Editing an antibody Fv against a Streptomyces RidA family protein

Target, a RidA family protein from Streptomyces: MPLDAHGKLVGEGDAVRQARQVVANLEEQLRAVGSGLAHVVATDVYVVSTDPAALSAVWDVVESSGLSTGPHSSTLLGVACLGYTGQLVEITATAVVPEPS

Starting antibody Fv: VH: EVKLEESGGGLVQPGGSMKLSCVASRFPFQYFMMNWVRQSPEKGLEWVAQIGAESSGGATHYAESVKGRFTISRDDSKSSVYLQMNNLRAEDTGIYYCTGFPADNWGQGTLVTVSA VL: DIVMTQAAPSVPVTPGESVSISCRSSKSLLYGGLGPKLYWFLQRPGQSPQLLIYRMSFNFSGVPDRFSGSGSGTAFTLRISRVEAEDVGVYYCMQPEKGSRTFGAGTKLELK

The two are predicted to dock like this:
Amino acid sequence: MPLDAHGKLVGEGDAVRQARQVVANLEEQLRAVGSGLAHVVATDVYVVSTDPAALSAVWDVVESSGLSTGPHSSTLLGVACLGYTGQLVEITATAVVPEPS
Amino acid sequence: EVKLEESGGGLVQPGGSMKLSCVASRFPFQYFMMNWVRQSPEKGLEWVAQIGAESSGGATHYAESVKGRFTISRDDSKSSVYLQMNNLRAEDTGIYYCTGFPADNWGQGTLVTVSA
Amino acid sequence: DIVMTQAAPSVPVTPGESVSISCRSSKSLLYGGLGPKLYWFLQRPGQSPQLLIYRMSFNFSGVPDRFSGSGSGTAFTLRISRVEAEDVGVYYCMQPEKGSRTFGAGTKLELK
């Protein structure tokens, strides 16, 4: 979800700014459960658009971030809409939670 | 709103050193790569250096014209990126900007003048 | 390194007319099926650069529809319909290859 710490939409009408916020939120969520980007095994990227260039612009944000770390399955899809009003981007990740040493 | 603020520029003699700083606010700085780009009347915009997100290993890359003389670094606790410039030359004169990718935000830049 | 060439250093224009600005790359900017990694920036007099176009054809937020990008894997065009006075400035194309990104030399749009 491209929401700030106060639950407000970041980057209304701006998929690139939304993508940045979603990446940041995802990394914080992974850390909160004792995981991290190195433990991600699958990533799904959803963009509200029918234009492959727009999908690619969001993908460039992902490539500029820590989500580009290591080999894992990745999916990039254009979708008709997402569930939150004004939402243009969603990223979900599946990760292993490592055992405590 | 996102703000990038460059500082540290000024007048310096050839062969001298200077360190530039860039402070980001309301930008999730620690998760993304950052770049320095400079501008001169002779060459227009010219990419200088890049540093990756710390979570990606923080890899650095440099334009050939500055390799061995410039060092990019970051301090995520201060939301800052730095450019250490050594052995400065007249052709390094220009306005230096920091920006992310796809470079939708730019600061005002900081002027570096290398003159005898 | 990928060389970005903007052959015209300046283009004169009359307000209300349309213009095109060209850019060529020394290598294909296509990456699989994702479209070309080509970006357009405008720098107005006295201002910092601003992003206009991602990935050849995607207008950045707030960029009017009279700006449009097109091209192939190595030849690219920025078209500006019905030019306005505030469109004056220098236009740069850019390729963002990790560790070797490069800009074109810029094309200055000037009012006649």

The site was largely helical. One stretch of the target presented Arg20, Val23, Ala24 and Glu27, with Leu37 nearby. Another ran from Pro52 and Ala53 through the acidic Asp60 and Glu63 to the small residues Ser64, Ser65 and Gly66. Binder residues are marked HC (heavy chain) or LC (light chain), and numbering is sequential along each chain. All structures and outcomes were computed by a model, not measured. Each candidate was compared with its parent, the best design up to that point.

The first candidate carried HC P102T, and its predicted affinity increased. In CDR-H3, HC Pro102 had rested against target Val16, whereas threonine only grazed Val16, Arg20, Asp60 and Val61. Backbone hydrogen bonds from HC Tyr31 to target Gly66 and from HC Phe101 to target Arg20 were lost, so the contacts did not explain the gain. The edit was kept.

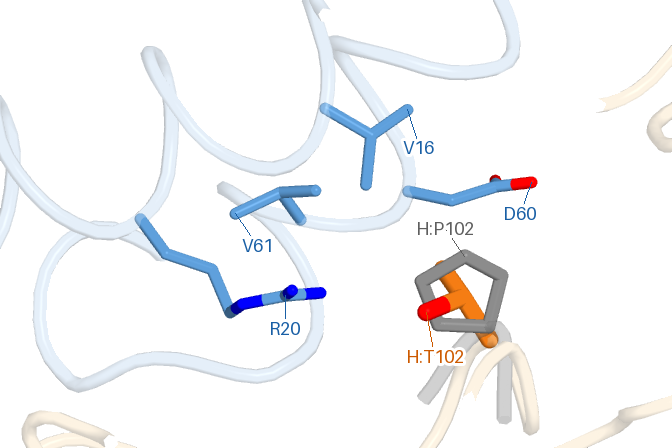
HC P102T near target Val16, Arg20, Asp60 and Val61, with the old side chain gray, the new one orange and target residues blue. Only one of the repeated predictions is pictured each time, with dashes for its possible hydrogen bonds; the text follows the consensus of the predictions, so the two can differ.

Calculations indicated that HC F101R favored complex formation. This CDR-H3 phenylalanine had lain against target Asp60 and Ser64. Arginine still touched Ser64 and formed salt bridges with Asp60 and Glu63, so a positive charge probably suited this acidic patch better than a neutral ring. Elsewhere, the backbone bond to target Gly66 returned and some light-chain packing was lost. This candidate became the parent.

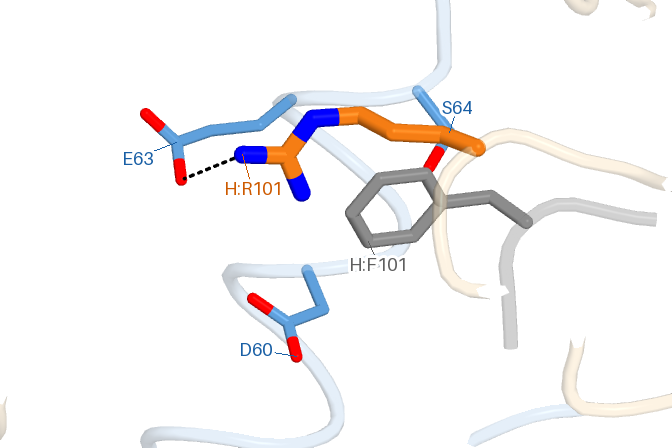
HC F101R with target Asp60, Glu63 and Ser64.

With HC F32S, the binder was predicted to bind far less readily. HC Phe32, in CDR-H1, had spanned both stretches of the site, touching target Arg20, Val23, Val61, Ser64 and Ser65. The variant could not be placed reliably on the target, but serine was presumably too small and polar to replace the ring. The parent stayed.

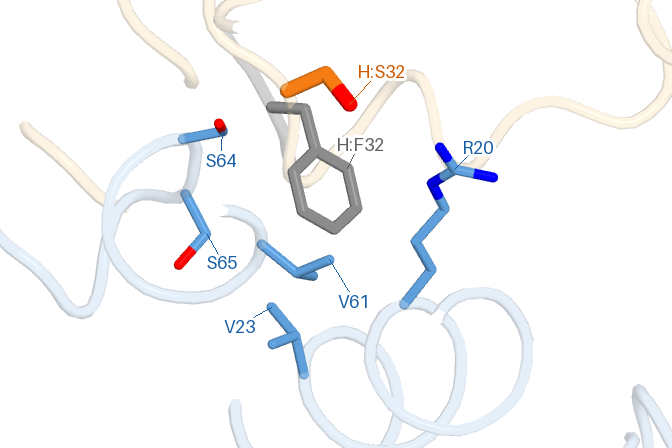
HC F32S laid onto the parent's pose, with target Arg20, Val23, Val61, Ser64 and Ser65.

Carrying LC F58Y, the binder formed a modelled interaction that roughly matched the parent's. At this CDR-L2 position, either ring lay against target Pro52, Ala53 and Ser56, and the added hydroxyl found no hydrogen-bond partner on the target. HC Ser56 lost its packing against target Gly66. The edit was not kept.

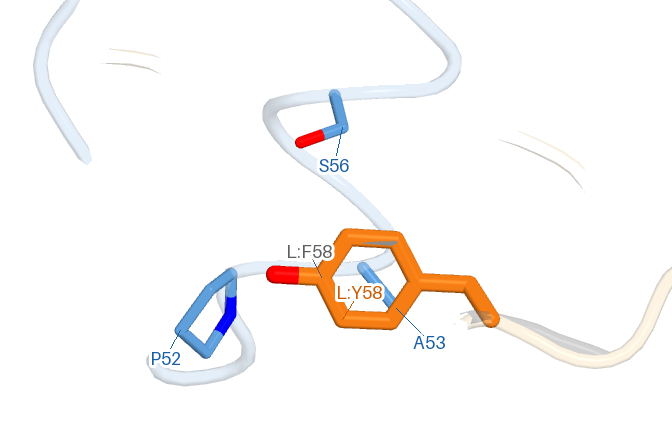
LC F58Y with target Pro52, Ala53 and Ser56.

The expected effect of LC F58Q on affinity was strongly detrimental. Of the ring's partners, glutamine retained only target Ala53, and LC Tyr39 stopped packing against target Asp60. Since tyrosine had been tolerated, this surface appeared to prefer a broad aromatic face to a flexible amide. The edit was dropped.

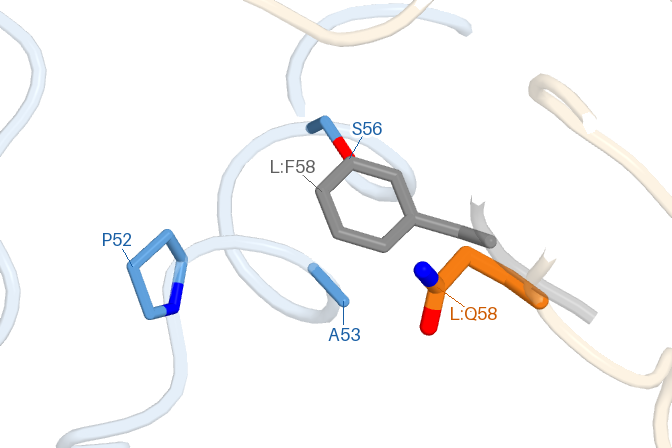
LC F58Q with target Pro52, Ala53 and Ser56.

The next candidate carried HC Y31V, and predicted affinity rose. The CDR-H1 tyrosine had touched target Ala24, Glu27 and Glu28, hydrogen bonding to the last. Valine gave up Glu28 but added Val23 and Leu37, and kept the backbone bond to Gly66. HC Ser56 gained a hydrogen bond to target Gly66, while HC Phe32 lost contact with target Val23 and HC Ser55 lost its bond to target Glu27. A compact, branched side chain probably fitted the aliphatic patch better. The edit was carried forward.

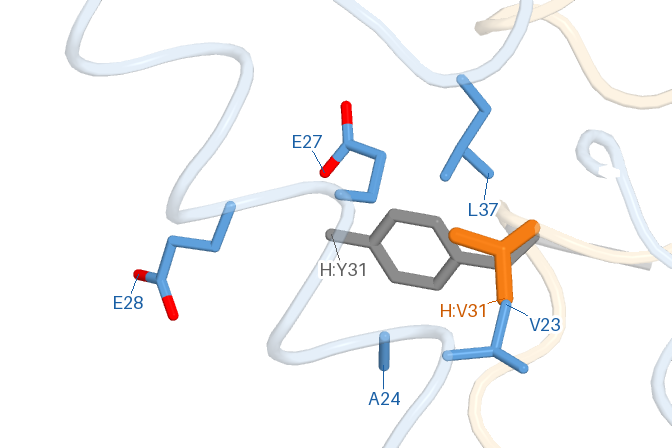
HC Y31V with target Val23, Ala24, Glu27, Glu28 and Leu37.

Calculations indicated that HC M33I was about neutral toward complex formation. Both residues at this CDR-H1 position touched target Ser64 and shared a backbone-to-backbone hydrogen bond with it, a bond that needs no particular side chain. HC Arg101 gained a hydrogen bond to the same serine without clear benefit, and the parent was retained.

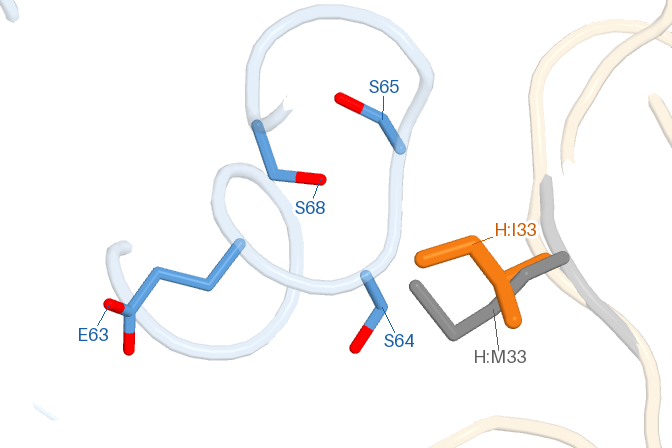
HC M33I with target Glu63, Ser64, Ser65 and Ser68.

With LC P96A, the binder was expected to bind much less readily. Neither residue at this CDR-L3 position made lasting contact with the target, yet target Asp60 lost its salt bridge with HC Arg101 and its packing with LC Tyr39. Proline restricts the backbone, so it may have held the loop in a shape that supported those residues. The edit was rejected.

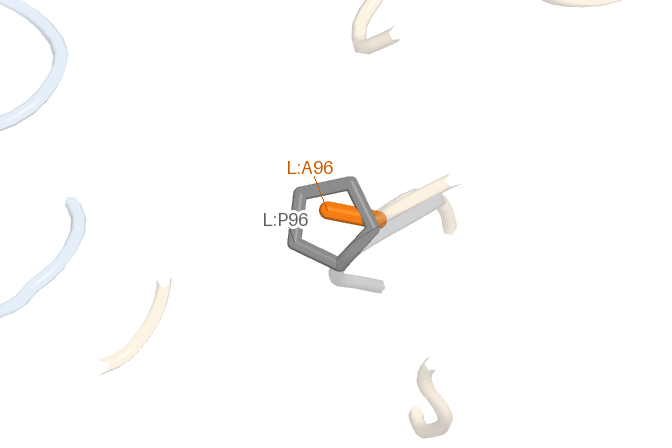
LC P96A, with no target residue close enough to be drawn.

Carrying LC F58Y, now alongside HC Val31, the binder again formed a predicted interaction about as strong as the parent's. The ring's contacts with target Pro52, Ala53 and Ser56 were unchanged. LC Lys98 gained hydrogen bonds to target Ser68, to no evident advantage. The parent stayed.

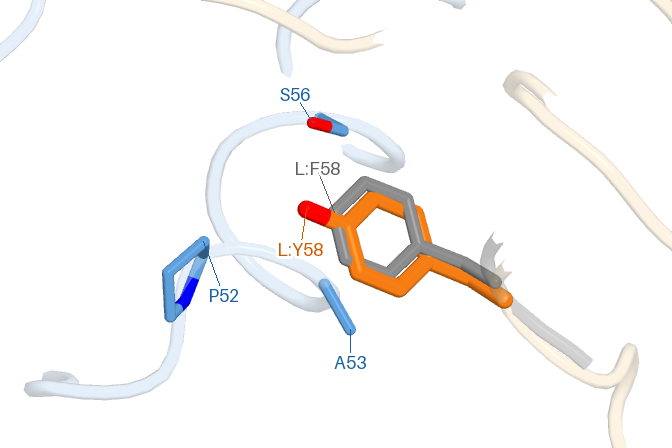
LC F58Y beside target Pro52, Ala53 and Ser56.

For LC L34G, essentially no effect on affinity was expected. The CDR-L1 leucine had packed against target Trp59 and Leu76, while glycine merely brushed Ser56. That hydrophobic contact apparently contributed little, or its loss was offset in a way the contacts did not show. Leucine was retained.

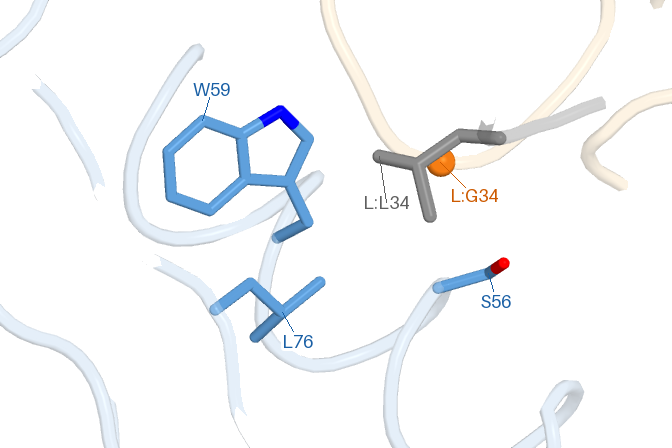
LC L34G with target Ser56, Trp59 and Leu76.

Another candidate carried HC F32Y, and computed affinity decreased. Tyrosine kept the contacts with target Arg20, Val61, Ser64 and Ser65, added Val23, and hydrogen bonded to the Arg20 backbone. The contacts alone did not explain the decline, though the hydroxyl may have been costly to bury or crowded the space. Together with the serine result, this suggested a preference for a large, nonpolar ring. Phenylalanine stayed.

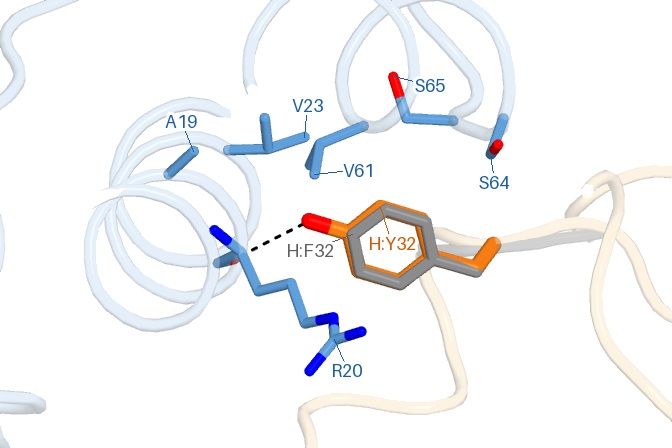
HC F32Y with target Ala19, Arg20, Val23, Val61, Ser64 and Ser65.

Calculations indicated that HC R101N strongly disfavored complex formation. Asparagine touched and hydrogen bonded to target Ser64, but the salt bridges to Asp60 and Glu63 disappeared, and contacts shifted in other loops. Arginine had now outperformed both an aromatic and a neutral polar residue, which pointed to its charge and reach. It was retained.

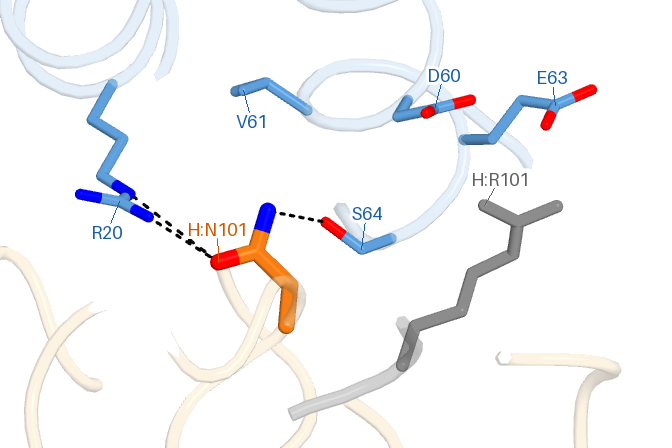
HC R101N with target Arg20, Asp60, Val61, Glu63 and Ser64.

With HC M33I + HC A53P + LC F58Y, the binder was predicted to bind more readily. HC Ile33 and LC Tyr58 kept their predecessors' contacts. In CDR-H2, HC Pro53 settled against target Gly66, which alanine had scarcely reached. HC Ser56 lost its contacts with that glycine, and HC Arg101 gained a hydrogen bond to target Ser64. The other two edits had each been neutral on this parent, so the proline plausibly helped by packing or by stiffening its loop. It was never tried alone, however, and the gain could be assigned only to the combination. All three edits were kept.

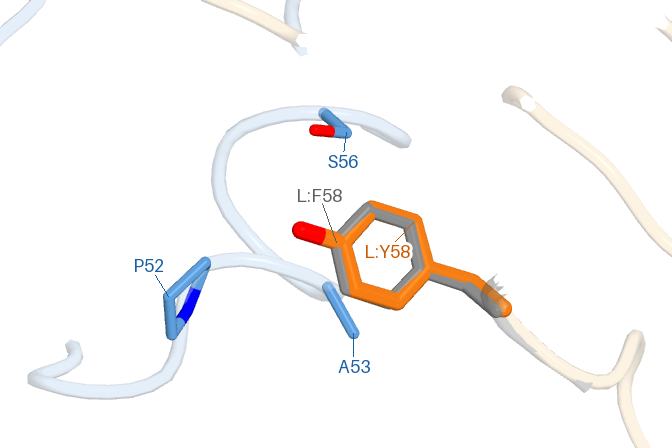
LC F58Y, one of the combined edits, with target Pro52, Ala53 and Ser56.

Carrying HC S55G, the binder formed a modelled interaction comparable to the parent's. This CDR-H2 serine had only skimmed target Glu27, and glycine made no persistent contact, so there was probably little to lose. The edit was not adopted.

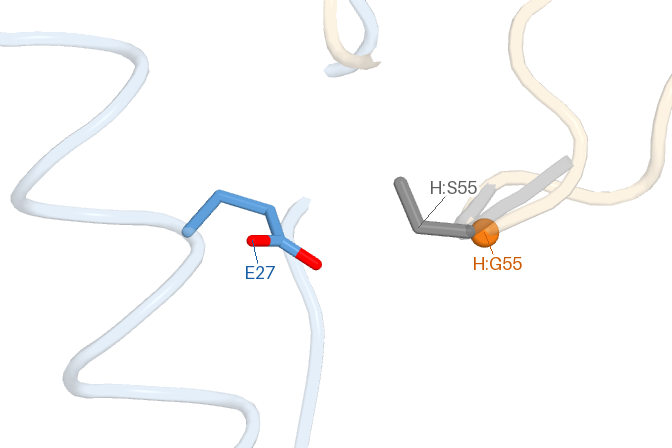
HC S55G with target Glu27.

The expected effect of LC K98D on affinity was negligible. The CDR-L3 lysine had hydrogen bonded to the backbone of target Ser68, while aspartate had no stable target partner. Tolerance of a charge reversal suggested a peripheral contact of little weight. The parent stayed.

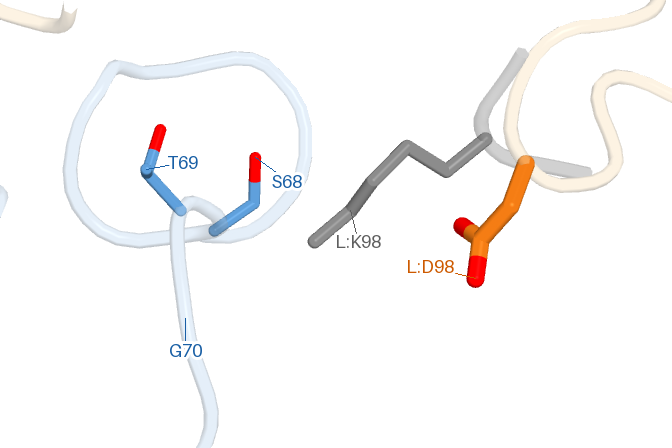
LC K98D with target Ser68, Thr69 and Gly70.

The best design overall carried HC Y31V + HC M33I + HC A53P + HC F101R + HC P102T + LC F58Y. Its predicted binding was far better than that of the starting Fv, and its interface was modelled with confidence.

Final design: VH: EVKLEESGGGLVQPGGSMKLSCVASRFPFQVFIMNWVRQSPEKGLEWVAQIGPESSGGATHYAESVKGRFTISRDDSKSSVYLQMNNLRAEDTGIYYCTGRTADNWGQGTLVTVSA VL: DIVMTQAAPSVPVTPGESVSISCRSSKSLLYGGLGPKLYWFLQRPGQSPQLLIYRMSYNFSGVPDRFSGSGSGTAFTLRISRVEAEDVGVYYCMQPEKGSRTFGAGTKLELK

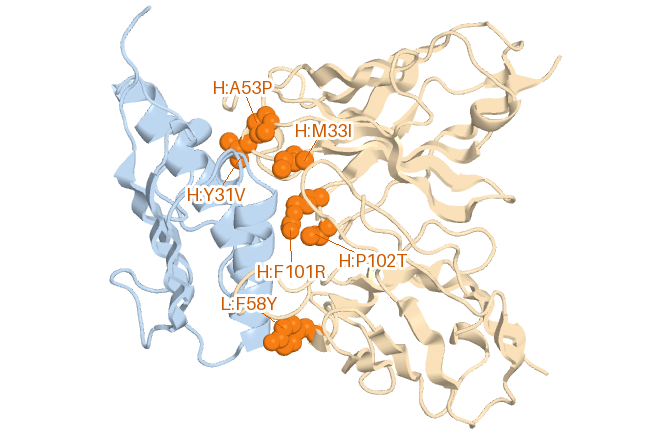
The whole final complex, with the target pale blue, the binder pale orange and side chains that differ from the start as orange spheres.

Against this target, the predictions favored a long, positive side chain at HC 101 facing target Asp60 and Glu63, an acidic patch also engaged by LC Lys37, LC Tyr39 and LC Arg55. They favored phenylalanine at HC 32, a compact hydrophobe at HC 31 beside target Val23 and Leu37, and an aromatic ring at LC 58 over target Pro52, Ala53 and Ser56. They also preferred threonine to proline at HC 102, for unclear reasons, and supported HC Pro53 in combination with HC Ile33 and LC Tyr58. HC 33, HC 55, LC 34 and LC 98 tolerated the substitutions tried. The changes they argued against were removing the charge at HC 101, shrinking or hydroxylating HC Phe32, exchanging the LC 58 ring for an amide, and replacing LC Pro96, which appeared to matter without any lasting contact of its own.